A phenylalanine sits among the β-strands of NapD, a chaperone from Rhodospirillales, sharing a surface with isoleucines, histidines and glutamates. That surface is the target of the nanobody followed here. The structures and every claim about binding come from computer prediction, not from experiments at the bench.

The target sequence, which may be one domain of the protein: MGPEDIGELHIASLLVQRDPGQAGMVRDGLAGVPGAELQIEEGAKAIVTVEGASAGDIAEALTRIQLLPGVMSAVMVFHHQEAGEPDGGAERGVP

The starting nanobody: QVQLQESGGGLVQPGGSLRLSCAASGLTFSGSLVSWYRQAPGKERELVATTLLDFGISQYADSVKGRFTISRDNAKNTVSLQMNSLKPEDTAVYYCNLKPLLDVRGEEYWGQGTQVTVSS

Co-folded model of the target and the binder:
Amino acid sequence: MGPEDIGELHIASLLVQRDPGQAGMVRDGLAGVPGAELQIEEGAKAIVTVEGASAGDIAEALTRIQLLPGVMSAVMVFHHQEAGEPDGGAERGVP
Amino acid sequence: QVQLQESGGGLVQPGGSLRLSCAASGLTFSGSLVSWYRQAPGKERELVATTLLDFGISQYADSVKGRFTISRDNAKNTVSLQMNSLKPEDTAVYYCNLKPLLDVRGEEYWGQGTQVTVSS
């Protein structure tokens, strides 16, 4: 029984920082990351969502994005999981 | 049960200003892209401004850049569009749109729109 077949669903938002002059290169790299979607960008910041069937898929996507040419940093800022996951989602208490 | 309500539209002279507001119920703006779109008669709806308020990231259509500013009213759970130096070509129905980033179904929510008319 695969994790994606039992209704497990993970999505996270990442704050990606990169040189504005390399925004095109980073967009091209993101197209190669399964489950990743660029949502908005301005200046040195981009917000990317990643989704997958497991926390491991999210972690792998984050690592791939962190290693993309042009990316200076990427951090998870929101995380959600639904159905079948007993552990609570990541908390990002940004008051 | 999410509902968006725009307000602040009206008739204004060229060069004037208006401030549109979008109030949300059933959902907060945190964690969501909030956008303003507009649609003039006979034209396709076009993106005017979008923001992720959590990180102060905003984008604007070239036609409004420098004249329009999207912002949040922290006290009222509203997002506003300040429109300055209005031109007749800004005449349109303006719509608030909210897209939660963690909604895996990709749902978006729309308000009913508010009319802005710029006429000399």
């Amino acid at each position: 029984m695969g994790p994606e077949d039992i209704g497990e669903l993970h999505i996270a938002s990442l704050l990606v920082q990169r040189d504005p002059g390399q925004a095109g290169m980073v967009r091209d790299g993101l197209a190669g990351v399964p489950g990743a979607e660029l949502q908005i960008e301005e200046g040195a910041k981009a917000i990317v969502t990643v989704e997958g069937a497991s926390a491991g898929d999210i972690a792998e996507a984050l690592t791939r994005i962190q290693l993309l040419p042009g990316v200076m940093s990427a951090v998870m800022v929101f995380h959600h999981q639904e159905a079948g996951e007993p552990d609570g989602g990541a908390e990002r208490g940004v008051p | 049960q999410v509902q968006l309500q725009e307000s602040g539209g009206g008739l204004v002279q060229p060069g004037g200003s208006l401030r549109l507001s979008c109030a949300a119920s059933g959902l907060t703006f945190s964690g969501s892209l909030v956008s303003w779109y507009r649609q003039a008669p006979g034209k396709e709806r076009e993106l005017v401004a979008t923001t992720l308020l959590d990180f102060g990231i905003s984008q604007y259509a070239d036609s409004v850049k420098g004249r329009f500013t999207i912002s949040r009213d922290n006290a009222k759970n509203t997002v506003s569009l300040q429109m300055n130096s209005l031109k007749p070509e800004d005449t349109a129905v303006y719509y608030c749109n909210l897209k939660p980033l963690l909604d895996v179904r990709g749902e978006e929510y729309w308000g009913q729109g508010t009319q802005v008319t710029v006429s000399s």

Residues are numbered sequentially along each chain, not by an antibody scheme. At the start, the nanobody's CDR2 loop lies across the target's Ile40, Ile47 and Phe78, while CDR3 covers the target's Ile11, Thr49 and His80. Each mutant is built on, and compared with, the best design so far, called the parent sequence.

The first mutant, L52F in CDR2, is a far better predicted binder. The nanobody's Leu52 touches only Ile47 on the target, whereas Phe52 keeps that contact and also reaches Phe78. Nearby, the nanobody's Phe55 gives up Ile47 and a backbone hydrogen bond to the target's Lys45. A ring bridging two hydrophobic side chains seems to more than repay that loss, and Phe52 joins the parent sequence.

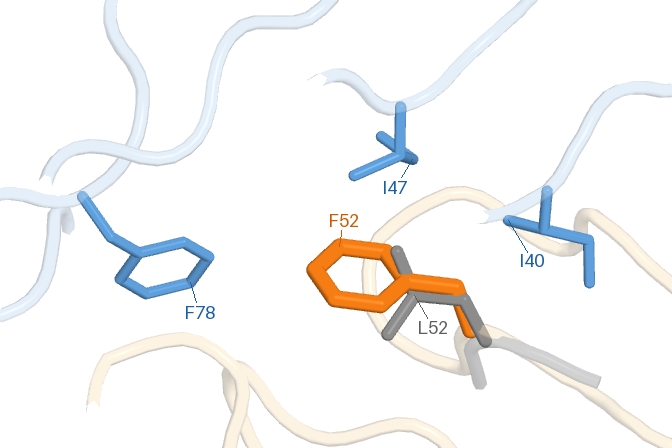
L52F beside the target's Ile40, Ile47 and Phe78, with the old side chain in gray, the new one in orange and target residues in blue. In every panel, a dashed line is a polar contact in that particular model; the text goes by what most predictions agree on, which may be fewer bonds.

Combining L102M and E107D in CDR3 gives a better predicted binder. Leu102 rests on the target's Ile11, Ala12, Phe78 and His80, and the longer, more flexible methionine extends this to Ser13 and His79. Position 107 makes no lasting contact with either side chain. Methionine is therefore the likelier cause, though the pair leaves that unproven. Both edits are kept.

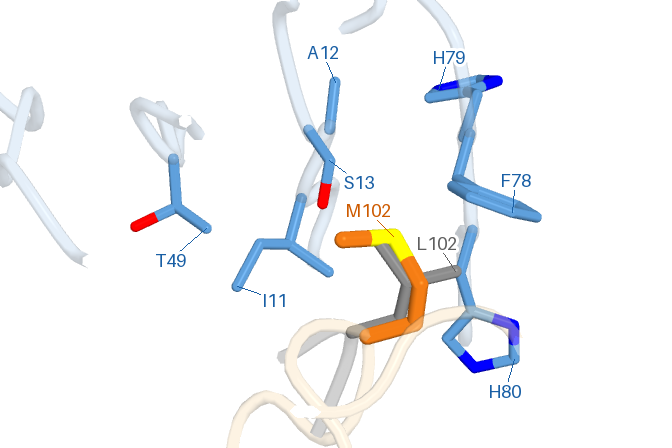
L102M among the target's Ile11, Ala12, Ser13, Phe78, His79 and His80.

With I57Y in CDR2, the nanobody is a far poorer predicted binder. Ile57 nestles against the target's Ile40, Glu41, Glu42, Lys45 and Ile47, but with tyrosine the model cannot settle on a convincing complex. The ring is probably too bulky for this niche.

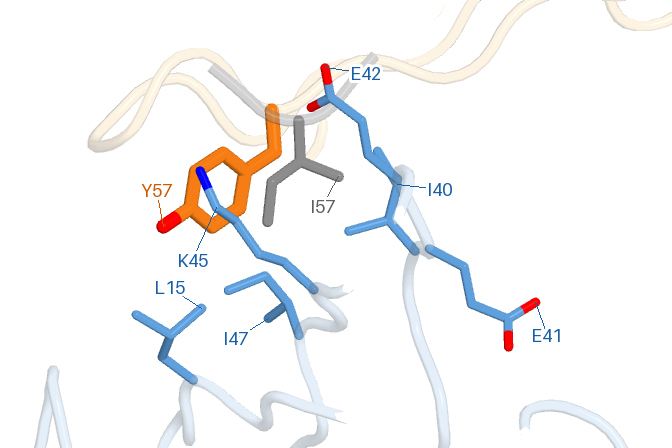
I57Y with the target's Ile40, Glu41, Glu42, Lys45 and Ile47.

F52M makes a poorer predicted binder. Methionine holds on to the target's Ile47 but loses Phe78. The nanobody's Phe55 picks up both residues and regains its hydrogen bond to Lys45, which apparently cannot replace a ring at 52.

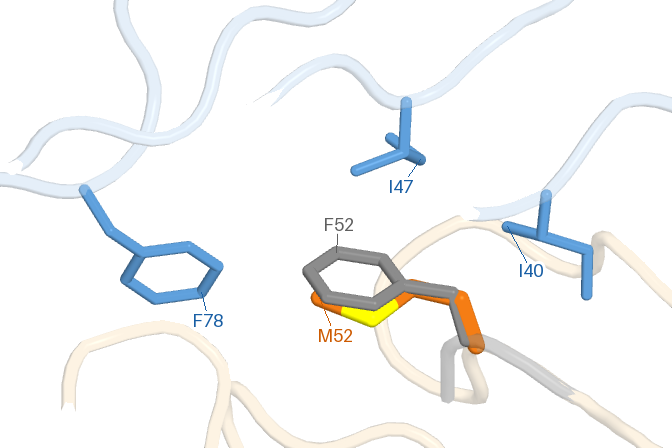
F52M next to the target's Ile40, Ile47 and Phe78.

The CDR2 mutant D54Y is a much poorer predicted binder. Asp54 leans on the target's Phe78, and tyrosine touches Val77 as well, so the contacts do not explain the drop. Perhaps the small aspartate suits the shape of the loop.

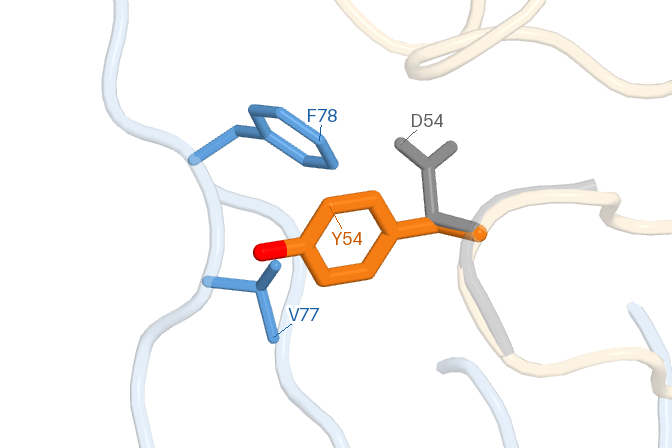
D54Y near the target's Val77 and Phe78.

S58L in CDR2 together with V104A in CDR3 yields a poorer predicted binder. Position 58 hydrogen-bonds to the target's Glu42 through its backbone, so leucine keeps the bond. Alanine at 104 still meets the target's Leu9 and Ile11 but falls short of Glu82, which valine reaches. Thinner packing there could be the cost, although either edit may be responsible.

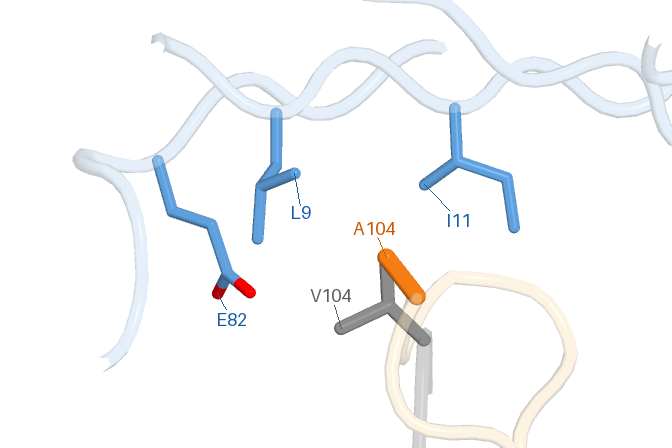
V104A with the target's Leu9, Ile11 and Glu82.

Restoring two original leucines, F52L and M102L, produces a far poorer predicted binder. Position 52 lets go of the target's Phe78, and position 102 of Ser13 and His79. This mutant differs from the starting nanobody only by Asp107, so that aspartate evidently cannot sustain the earlier gains alone.

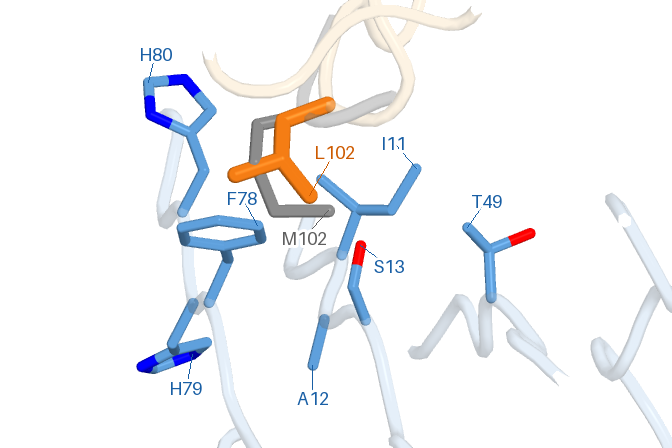
M102L amid the target's Ile11, Ala12, Ser13, Phe78, His79 and His80.

L101P, in CDR3, is a far poorer predicted binder. Leu101 lies against the target's Gln39 and Thr49, while proline leaves both and only grazes Ile11. The nanobody's Met102 also slips off the target's Ser13, suggesting that proline's rigid backbone disturbs its neighbor.

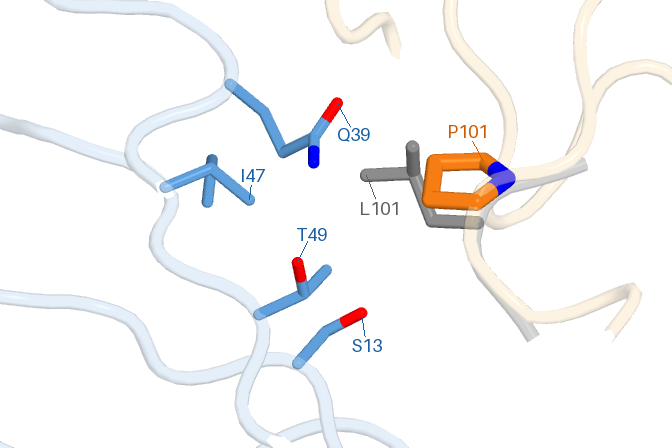
L101P with the target's Ser13, Gln39, Ile47 and Thr49.

The mutant L53V is a better predicted binder. Neither leucine nor valine at this CDR2 position stays in touch with the target, so the contacts offer no reason. A β-branched residue might steady the loop beside the nanobody's Phe52. Val53 enters the parent sequence.

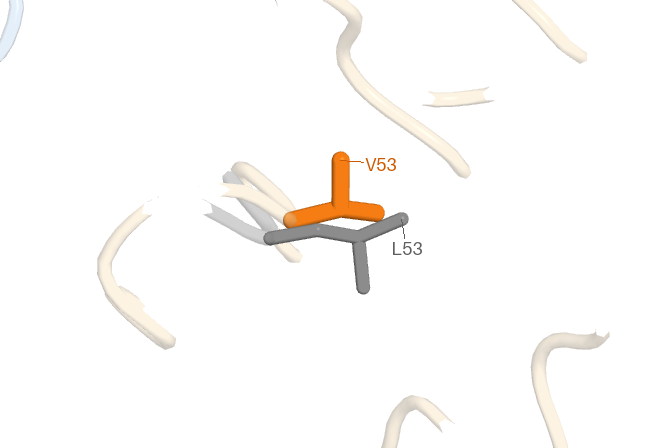
L53V, with no target residue close enough to be drawn.

G31N in CDR1 leaves predicted binding about the same. Glycine only brushes the target's Phe78, whereas asparagine rests against it and hydrogen-bonds to Ser13. The new bond may simply replace one that each partner could make with water. The parent sequence keeps its glycine.

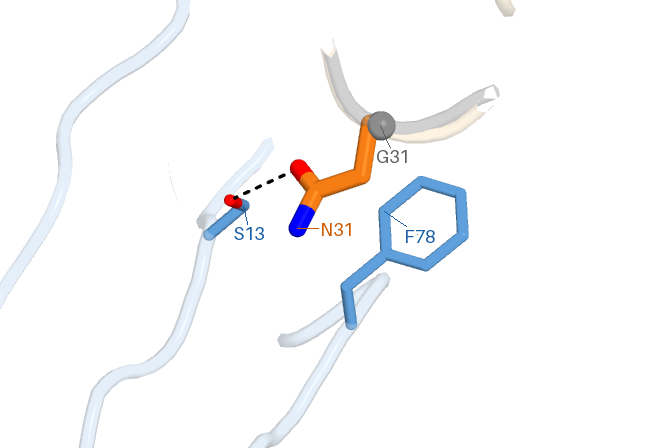
G31N beside the target's Ser13 and Phe78.

Removing a side chain with L101G makes a much poorer predicted binder. The contacts with the target's Gln39 and Thr49 vanish, and the nanobody's Met102 loses the target's Ala12. A new salt bridge from the nanobody's Arg105 to the target's Glu82 does not compensate. Since flexible glycine and rigid proline both fare badly, the missing leucine side chain is the likely common cause.

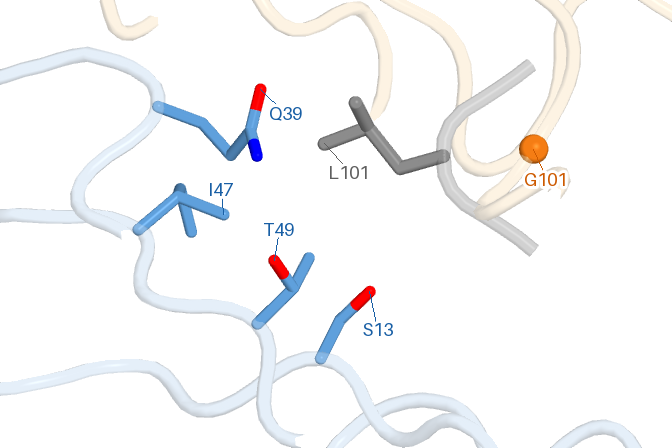
L101G with the target's Ser13, Gln39, Ile47 and Thr49.

The double mutant L33A and I57V is a far poorer predicted binder. In the parent sequence, Leu33 of CDR1 and Ile57 both press on the target's Ile40. With both shortened, no reliable binding arrangement emerges. Too little hydrophobic surface may remain over Ile40, but the blame cannot be divided between the edits.

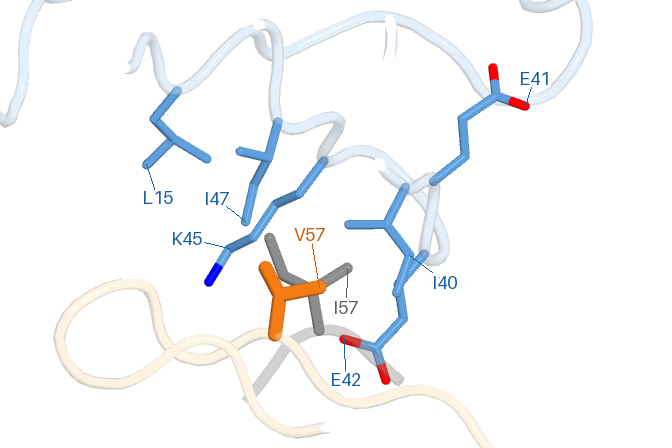
I57V among the target's Ile40, Glu41, Glu42, Lys45 and Ile47.

Pairing I57L with M102F gives a poorer predicted binder. Leucine at 57 keeps most of isoleucine's partners but trades the target's Ile47 for Ala46. Phenylalanine at 102 only skims the target's Ile11 and His80, as if a stiff ring cannot follow the surface as methionine does. Either change could account for the decline.

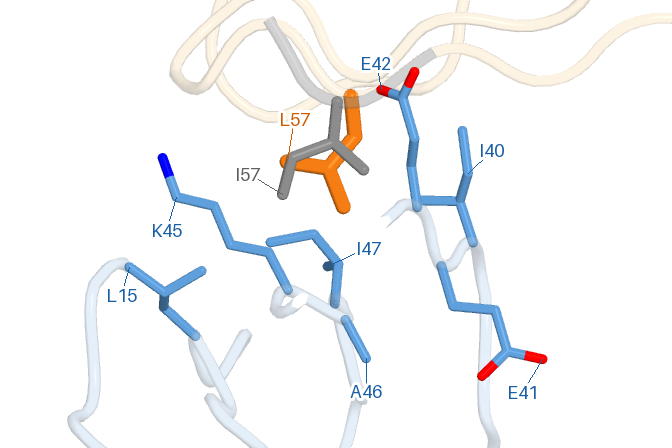
I57L with the target's Ile40, Glu41, Glu42, Lys45, Ala46 and Ile47.

F52V is a far poorer predicted binder. Valine reaches neither Ile47 nor Phe78 on the target and hardly meets Ile40. The nanobody's Phe55 takes up the vacated residues but leaves the target's Leu15, while Ile57 and Leu101 each lose a target contact too. Taken with leucine and methionine, this suggests that position 52 needs the reach and breadth of a ring.

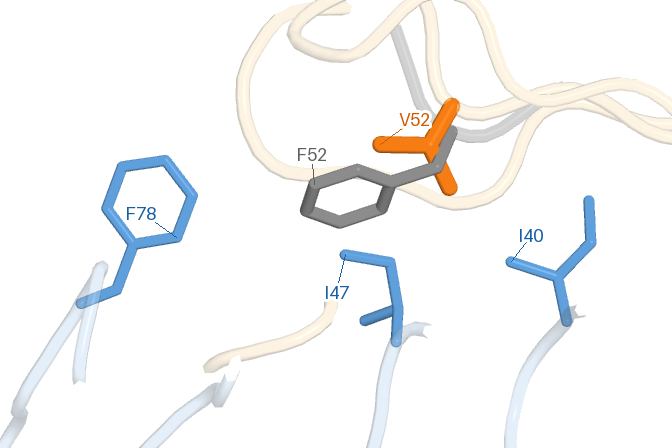
F52V near the target's Ile40, Ile47 and Phe78.

I57K and L101T together make a far poorer predicted binder. The model finds no trustworthy placement for the nanobody, so there are no new contacts to read. Lysine might seem a match for the target's Glu41 and Glu42, but it displaces an isoleucine that also covers Ile40 and Ile47, while threonine shortens Leu101. Either loss of hydrophobic packing might be enough.

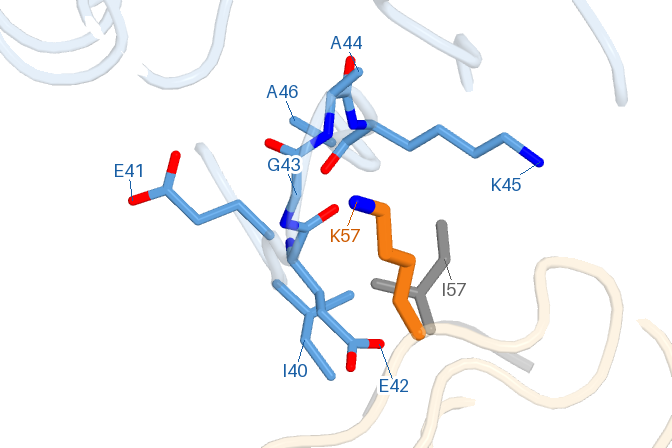
I57K laid onto the earlier design's pose, with the target's Ile40, Glu41, Glu42 and Lys45.

The CDR2 edit Q59N is neither a better nor a poorer predicted binder. Like glutamine, asparagine touches the target's Ile40 and hydrogen-bonds to the backbone of Glu41. Either amide appears to do the job, and Gln59 stays.

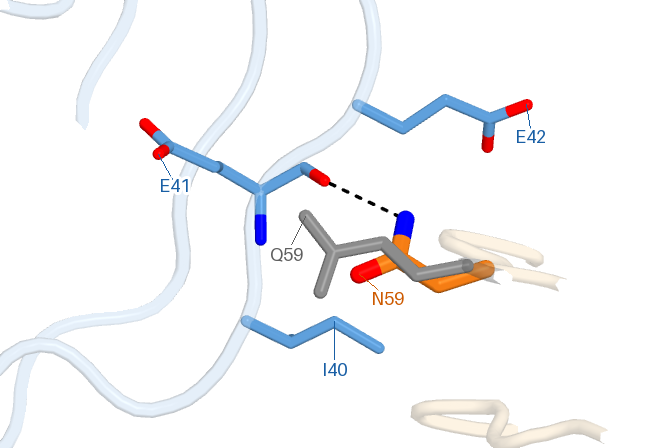
Q59N alongside the target's Ile40, Glu41 and Glu42.

With S30T in CDR1, predicted binding is essentially unchanged. Threonine's extra methyl group turns a glancing touch on the target's Phe78 into a firmer one. As at position 31, added contact from this loop seems to bring little, and the edit is not kept.

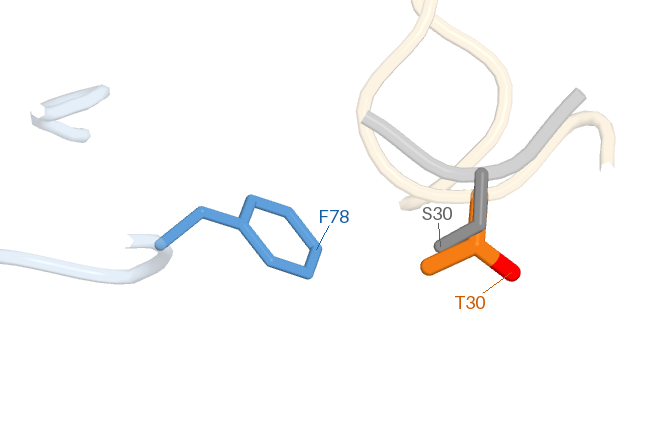
S30T next to the target's Phe78.

V104H is about as good a predicted binder as the parent sequence. Valine touches the target's Leu9 and Ile11, and histidine keeps Leu9 while exchanging Ile11 for Glu82. The trade looks even, so the parent sequence retains Val104.

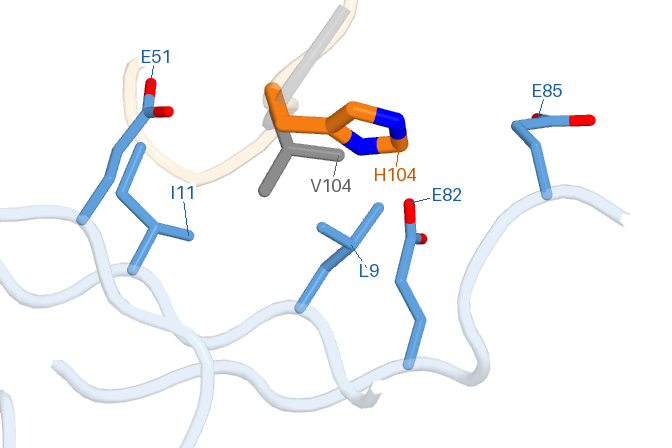
V104H with the target's Leu9, Ile11 and Glu82.

L101P, now on the parent sequence containing Val53, is again a far poorer predicted binder. Proline abandons the target's Gln39 and Thr49 for a faint touch on Ile11, and the nanobody's Met102 comes away from the target's Ala12, Ser13 and Phe78. Leu101 thus appears both to make its own contacts and to hold its neighbor in place.

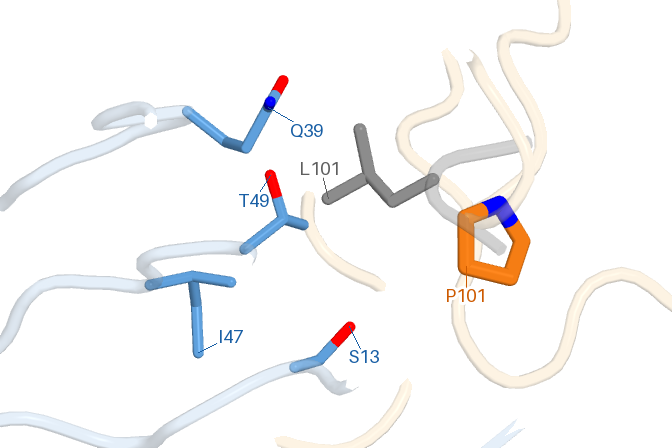
L101P shown with the target's Ser13, Gln39, Ile47 and Thr49.

The best design overall carries L52F, L53V, L102M and E107D. It is a far better predicted binder than the starting nanobody, and its interface is modelled with confidence.

Its sequence: QVQLQESGGGLVQPGGSLRLSCAASGLTFSGSLVSWYRQAPGKERELVATTFVDFGISQYADSVKGRFTISRDNAKNTVSLQMNSLKPEDTAVYYCNLKPLMDVRGDEYWGQGTQVTVSS

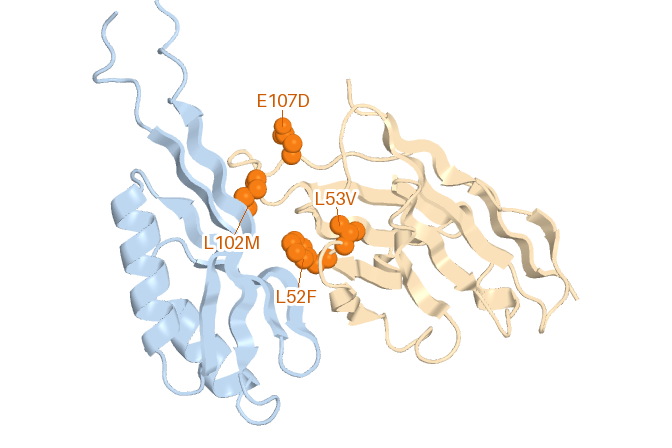
The whole final complex, with the target in pale blue, the nanobody in pale orange and the side chains that differ from the start as orange spheres.

For this face of NapD, the predictions favor well-fitted hydrophobic side chains from CDR2 and CDR3. The clearest preferences are phenylalanine at nanobody position 52, bridging the target's Ile47 and Phe78, and leucine at 101, against the target's Gln39 and Thr49. Isoleucine is the best residue seen at 57, between the target's Ile40 and Ile47. Flexible methionine looks best at 102, spanning the target's Ile11 to His80, though it is only ever changed alongside another edit. Around this core, the favored nanobody keeps Leu33 over the target's Ile40, aspartate at 54, valine at 53 and an amide at 59 for the backbone of the target's Glu41.

The predictions argue against smaller or non-aromatic residues at 52, tyrosine at 54 or 57, and glycine or proline at 101. Nanobody positions 30, 31 and 104 accept some change without benefit, and a new hydrogen bond or salt bridge is no assurance of better predicted binding, especially when it comes at the expense of packing in the core.